# Nanobody variants against a Pseudomonas acyl carrier protein

Target, a Pseudomonas acyl carrier protein: MADPHSEMVIRCIVERLGLDRPPPVETRLIDLGMDSLDIVELLEDINKETGETISVKAISEGTTVSQLTALTRVQ

Starting nanobody, numbered sequentially rather than by an antibody scheme: QVQLVETGGGLVQAGGSLRLSCAASGNTDNIEILGWYRQAPGKQRELVAAITSGGKTKYADSVQGRFTISRDNAKNAVYLQMNSLTPEDTAVYFCNAVTYLGDESLNFDDYWGQGTQVTVSS

Folding the sequences together gives this model.
Amino acid sequence: MADPHSEMVIRCIVERLGLDRPPPVETRLIDLGMDSLDIVELLEDINKETGETISVKAISEGTTVSQLTALTRVQ
Amino acid sequence: QVQLVETGGGLVQAGGSLRLSCAASGNTDNIEILGWYRQAPGKQRELVAAITSGGKTKYADSVQGRFTISRDNAKNAVYLQMNSLTPEDTAVYFCNAVTYLGDESLNFDDYWGQGTQVTVSS
Repeated sequence: MADPHSEMVIRCIVERLGLDRPPPVETRLIDLGMDSLDIVELLEDINKETGETISVKAISEGTTVSQLTALTRVQ
Repeated sequence: QVQLVETGGGLVQAGGSLRLSCAASGNTDNIEILGWYRQAPGKQRELVAAITSGGKTKYADSVQGRFTISRDNAKNAVYLQMNSLTPEDTAVYFCNAVTYLGDESLNFDDYWGQGTQVTVSS
């Protein structure tokens, strides 16, 4: 079972995109059909959960679900 | 490289309306998203509404149906019409711009205004 942070990030993705099941963690965000606005909103969801303010600057076209999880982890 | 200046905040009675404006200046050519966030005392900043250069909009659930975002691309300005205001809408409202360079790589930057106070009295 993934750690609580990873589960939260995946839940945010699933809920925002209306997915039936979690995507594979190596899936790129852009390959989930996320546009720039979707990315901004996803970060907002995650930042609300963590209390952090991770900037959209941290995201690139190659960013995967697993990398997003790592980027957004509270230290 | 992008400066954002908010105007239109103030004190309003519950049930009232207010319109916020934000003007962008500087390197505005690559602004893809303009938006409004708000932060109430002791709370985390939250997204209120956003609009893309193509006119696609999204709203926080708490404001859906009451607030309307619009933009004037010629003026590089974004507006937030806030209707049916309640004391829970009291916050500092921040304008946000997201730039996207639009080549084979996604290169995002974001910019923030200084904020404008909205206070809704009961």

All structures and binding changes are computed predictions, unconfirmed by measurement.

## Round 1: E32Y/F108V

Binder E32 (CDR1) grazes target S36, while F108 (CDR3) packs against target S36, I39 and V56. Our model suggests that E32Y/F108V hinders recognition of the target. No reliable pose emerges. Valine may underfill the nonpolar patch, although either swap could be responsible.

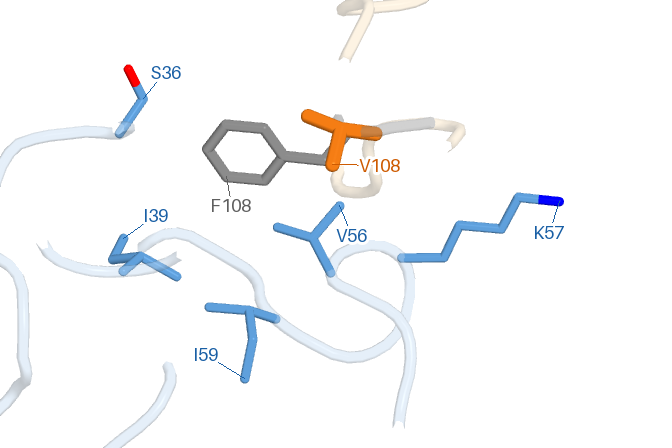
F108V superposed on the earlier pose near target S36, I39 and V56, with the old side chain gray, the new orange and target residues blue. The close-ups each come from a single predicted structure, whose polar contacts are dashed; only those that persist from model to model count as bonds in the text.

## Round 2: F108Y/D110N

Binder F108 rests on target S36, I39 and V56; D110 (CDR3) hydrogen-bonds to target S55 and touches V56. With F108Y/D110N, the binder is predicted to bind less avidly. Its placement becomes uncertain, leaving the added hydroxyl and the lost charge inseparable as causes.

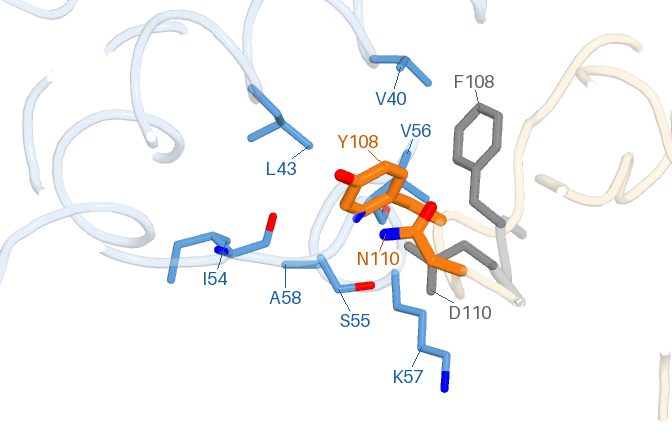
F108Y/D110N superposed on the earlier pose near target S55, V56 and K57.

## Round 3: E104G/S105Y

Neither binder E104 nor S105, both in CDR3, contacts the target consistently. With E104G/S105Y applied, predicted binding is enhanced, and this variant becomes the incumbent. The new residues also lack steady contacts, but binder E32 gains a hydrogen bond to target S36. The benefit may be indirect, through loop shape or reduced negative charge.

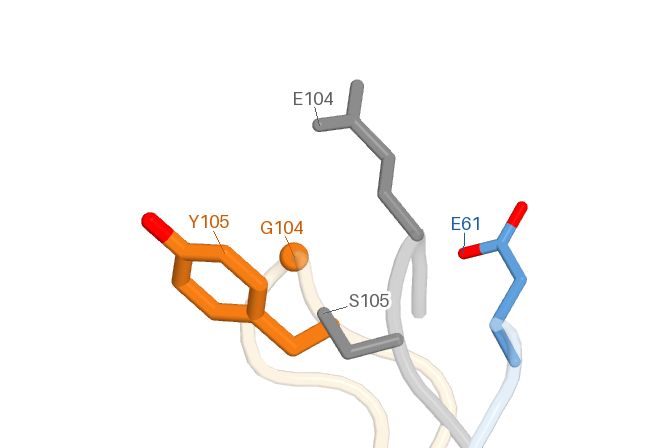
E104G/S105Y near target E61.

## Round 4: K58R/L106F

Binder K58 (CDR2) touches target L37 and forms a salt bridge with E41, near the like-charged target R16. L106 (CDR3) contacts target I30. Our model suggests that K58R/L106F enhances recognition, so both swaps carry forward. R58 retains lysine's contacts, whereas F106 reaches target L29, I30, I39, I59 and S60. Filling this largely hydrophobic pocket plausibly helps, though neither swap is isolated.

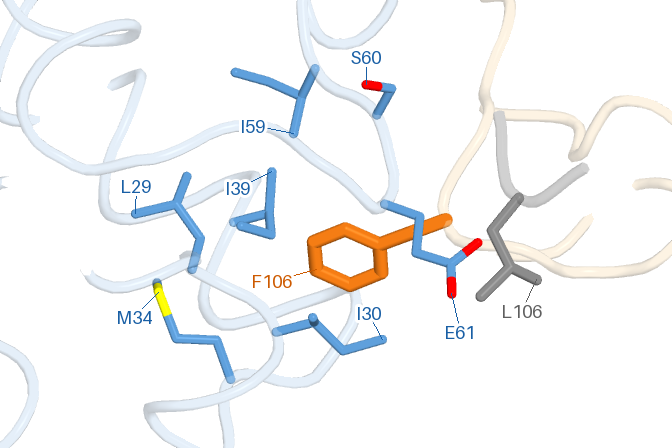
L106F among target L29, I30, I39, I59 and S60.

## Round 5: K56M/T57W

In CDR2, K56 pairs with target D35 and lies against L37, which binder T57 only brushes. With K56M/T57W, the binder is expected to bind less avidly. Both new residues merely skim target L37. The D35 salt bridge disappears, as does one between binder E46 and target K48, and these losses likely contribute.

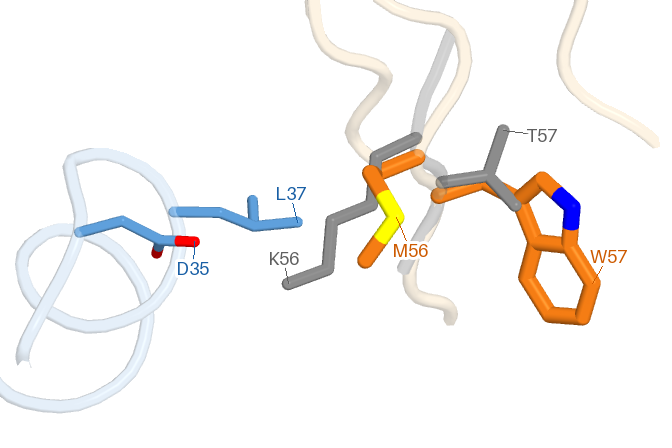
K56M/T57W beside target D35 and L37.

## Round 6: E32T/R58L

Binder E32 hydrogen-bonds to target S36, and R58 contacts target L37 and pairs with E41. With E32T/R58L applied, computed binding is much reduced. No dependable pose results. Leucine cannot hydrogen-bond to target E41 and threonine may fall short of S36, so either could contribute.

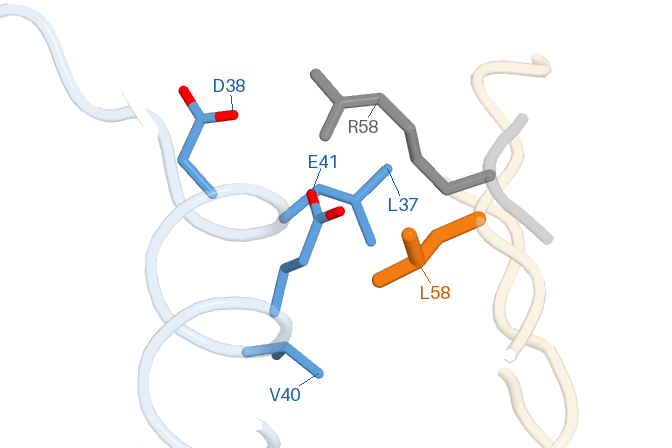
R58L beside target L37 and E41.

## Round 7: F108L

Binder F108 now packs against target S36 and V56. Our model suggests that F108L severely hinders recognition. Leucine keeps only V56; binder F106 also loses target S60, and binder E46 loses target K48. The aromatic ring apparently helps seat the wider interface.

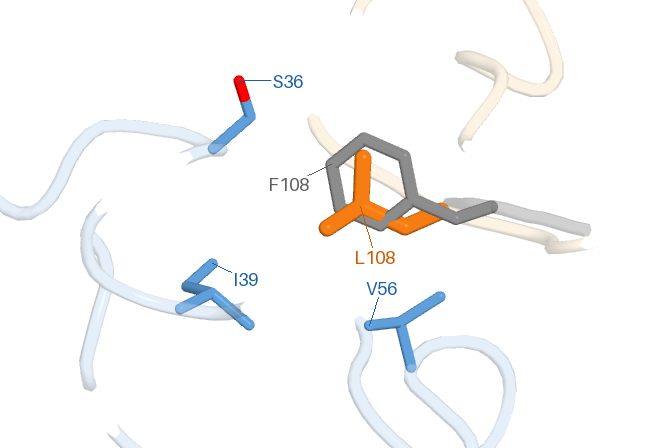
F108L near target S36, I39 and V56.

## Round 8: N107E/F108K

Binder N107 (CDR3) has no stable partner, while F108 covers target S36 and V56. With N107E/F108K, the binder is predicted to bind far less avidly. The complex cannot be modelled confidently. Burying lysine against target V56 is probably costly, although N107E may contribute.

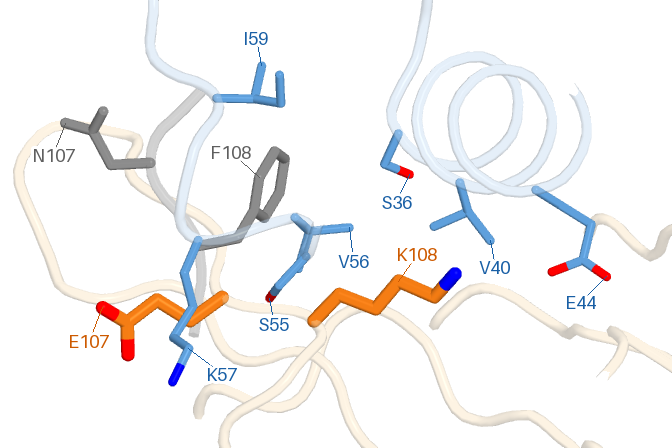
N107E/F108K superposed on the earlier pose near target S36, V56 and K57.

## Round 9: F106L/D110L

Binder F106 occupies the pocket around target I30, and D110 engages target S55 and V56. With F106L/D110L applied, modelled binding is sharply reduced. No trustworthy pose remains. Earlier designs accommodate L106, which casts suspicion on losing the polar group at 110, perhaps compounded by poorer pocket filling.

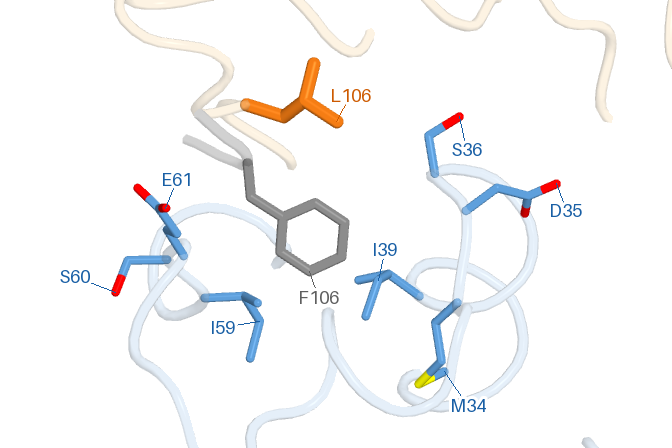
F106L superposed on the earlier pose near target M34, I39 and I59.

## Round 10: R58N

Binder R58 lies against target L37 and forms a salt bridge with E41. Our model suggests that R58N hinders recognition. Asparagine touches both residues and hydrogen-bonds to E41, but binder E46 loses its bridge to target K48. The smaller side chain may support the pose less well.

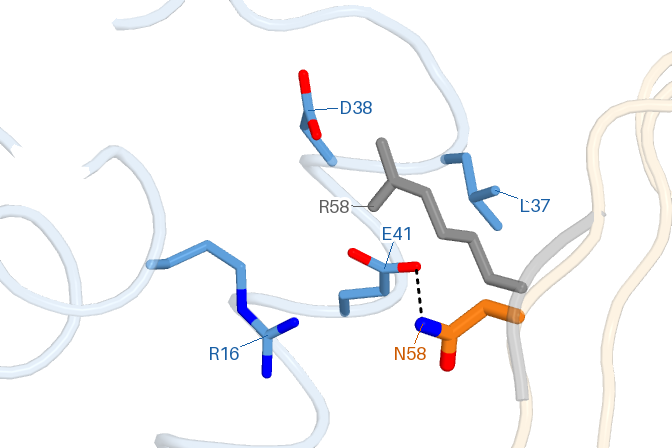
R58N near target R16, L37 and E41.

## Round 11: E32D/D110E

Binder E32 hydrogen-bonds to target S36; D110 hydrogen-bonds to target S55 and contacts V56. With E32D/D110E, the binder is predicted to bind more avidly, making this the incumbent. Both hydrogen bonds persist, and E110 additionally touches target K57. The longer acid's reach could explain the gain, though D32 may share the credit.

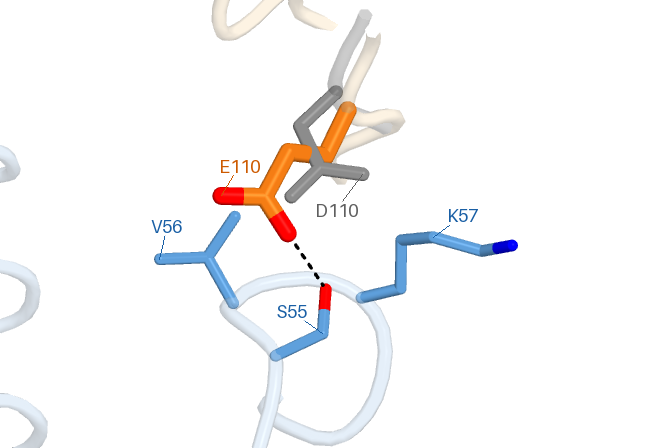
D110E beside target S55, V56 and K57.

## Round 12: R58H

Binder R58 still contacts target L37 and pairs with E41. With R58H applied, computed binding is enhanced, and the swap is retained. Histidine keeps both contacts, replacing the salt bridge with a hydrogen bond, while binder Y105 gains contact with target E61. A full positive charge thus seems unnecessary; a polar ring may combine packing and hydrogen bonding better than asparagine does.

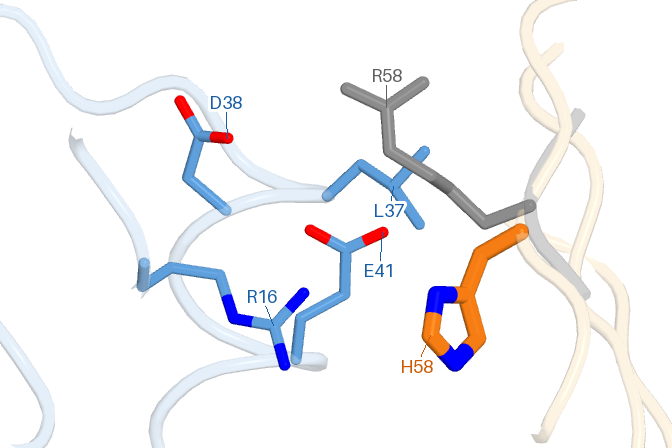
R58H near target R16, L37 and E41.

## Round 13: D32H/F106R

Binder D32 hydrogen-bonds to target S36, and F106 contacts target L29, I30, M34, I39, I59 and S60. Our model suggests that D32H/F106R strongly hinders recognition. H32 preserves the hydrogen bond, but R106 leaves the pocket to pair with target E61, and binder E110 loses target K57. The new salt bridge probably cannot replace the hydrophobic burial.

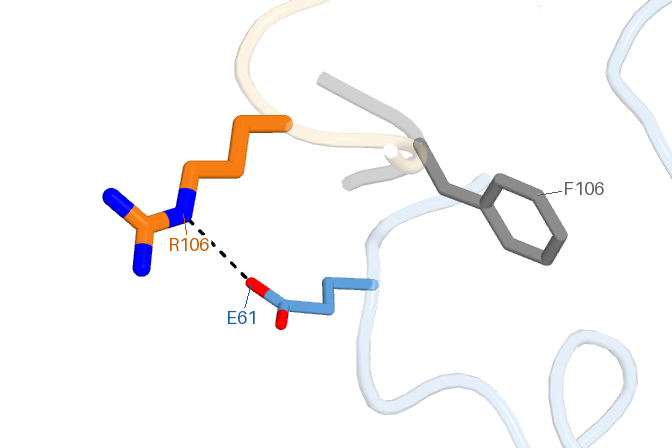
F106R near target E61, with the old binder superposed on the new pose.

## Round 14: D103G

Binder D103 (CDR3) makes no persistent target contact. With D103G, the binder is expected to bind about as before, and the incumbent stays. Glycine likewise finds no partner, consistent with a position outside the interface.

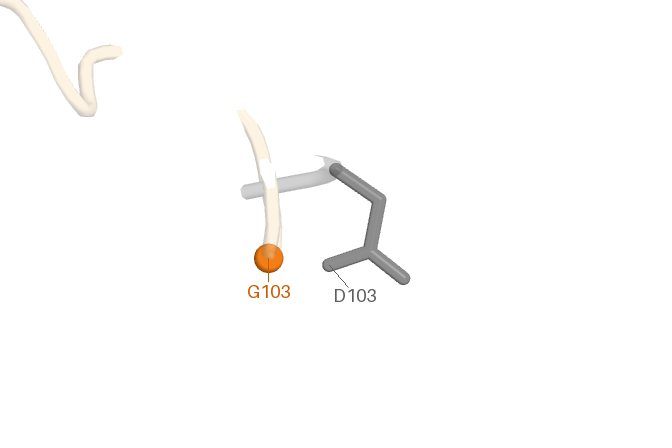
D103G, with no target residue close enough to draw.

## Round 15: D32I/T52R

Binder D32 hydrogen-bonds to target S36, while T52 (CDR2) sits against target L37. With D32I/T52R applied, predicted binding is greatly reduced. The model settles on no clear pose. Isoleucine cannot make the side-chain hydrogen bond, and arginine may crowd target L37.

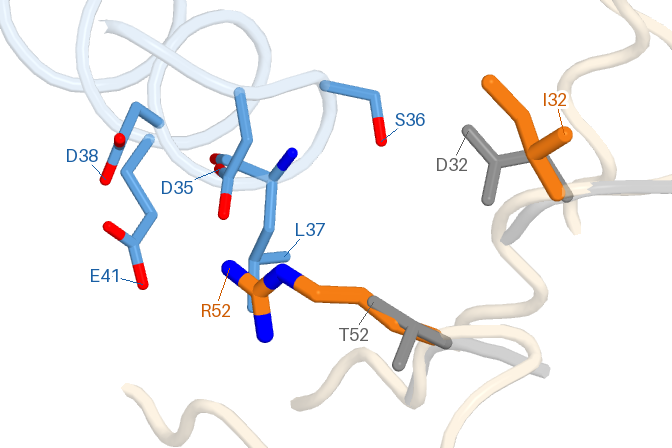
D32I/T52R superposed on the earlier pose near target S36 and L37.

## Round 16: F106Y/F108Y

Binder F106 fills the hydrophobic pocket, and F108 meets target S36 and V56. Our model suggests that F106Y/F108Y leaves recognition essentially unchanged, so the incumbent stands. Both rings keep their contacts; Y106 also touches target E61 and hydrogen-bonds to the backbone of L29, I30 and M34. Those bonds may only repay the cost of burying a hydroxyl. Tolerance of Y108 here points toward D110N as the liability in round 2.

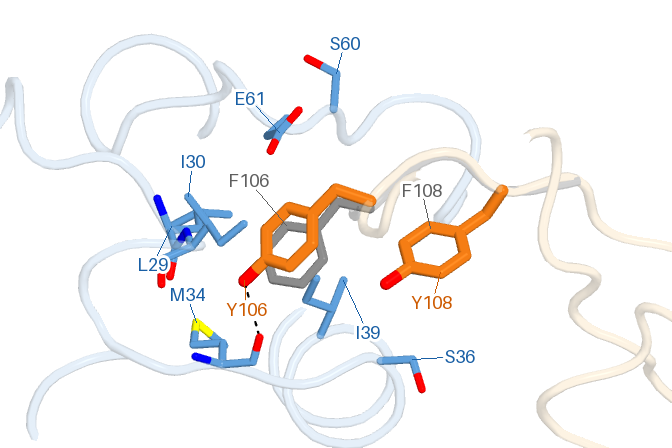
F106Y/F108Y near target L29, I30, M34 and S36.

## Round 17: D32I/F106W

Binder D32 hydrogen-bonds to target S36, and F106 sits in the pocket. With D32I/F106W, the binder is predicted to bind less avidly. I32 only grazes S36, while W106 keeps the pocket contacts and adds target E61, and binder F108 regains target I39. The lost hydrogen bond or strain from the larger ring may outweigh the extra packing.

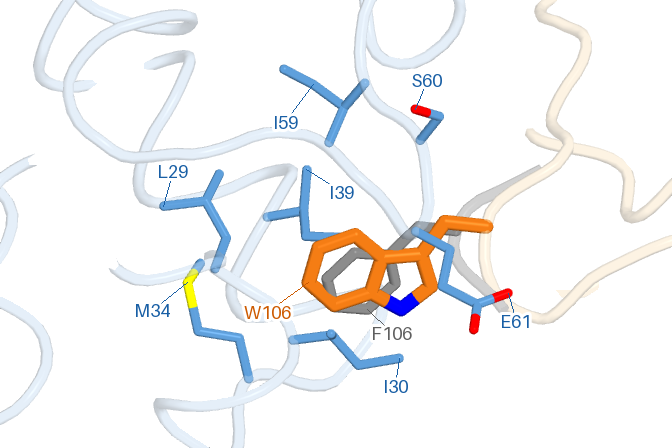
F106W among target L29, I30, M34, I39 and I59.

## Round 18: D32N/K56Y

Binder D32 engages target S36, while K56 pairs with target D35 and touches L37. With D32N/K56Y applied, modelled binding is far weaker. No credible pose is found. Asparagine can still hydrogen-bond, so losing the D35 salt bridge is the likelier, though unisolated, cause.

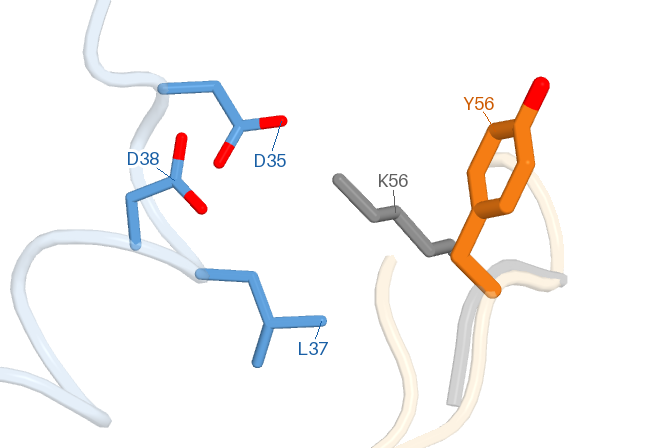
K56Y superposed on the earlier pose near target D35, L37 and D38.

## Final design and target preferences

The round 12 variant is best overall, carrying E32D/K58H/E104G/S105Y/L106F/D110E. It has a confidently modelled interface and is predicted to bind far better than the starting nanobody.

Final sequence: QVQLVETGGGLVQAGGSLRLSCAASGNTDNIDILGWYRQAPGKQRELVAAITSGGKTHYADSVQGRFTISRDNAKNAVYLQMNSLTPEDTAVYFCNAVTYLGDGYFNFDEYWGQGTQVTVSS

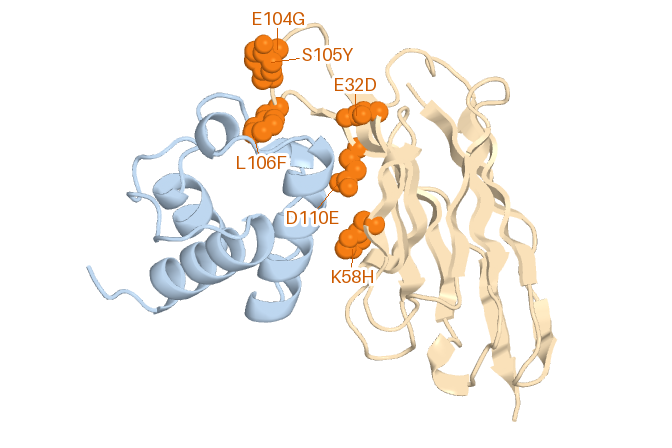
The final complex, with the target pale blue, the binder pale orange and side chains differing from the start as orange spheres.

The predictions favor two aromatic anchors in CDR3: binder 106 in the pocket formed by target L29, I30, M34, I39 and I59, and binder 108 against target S36 and V56. Phenylalanine suits both, and the tyrosine pair does about as well. Binder Y105 adds packing on target I30 and E61 and a backbone hydrogen bond to E61.

Around these anchors, they favor aspartate at binder 32 for target S36, lysine at 56 for target D35, histidine at 58 for target L37 and E41, and glutamate at 110 for target S55 and K57. Only the preference at 58 rests on single swaps. Binder I33 and T52 cover target L37, V98 meets target V56, and framework Q44, E46 and L47 engage target N47, K48 and E44, respectively; of these, only T52 is varied.

The predictions disfavor leucine at binder 108 and asparagine at 58. Paired swaps also argue against charged residues at either anchor, removing the charge at 56 or 110, a nonpolar residue at 32 or 58, and arginine at 52.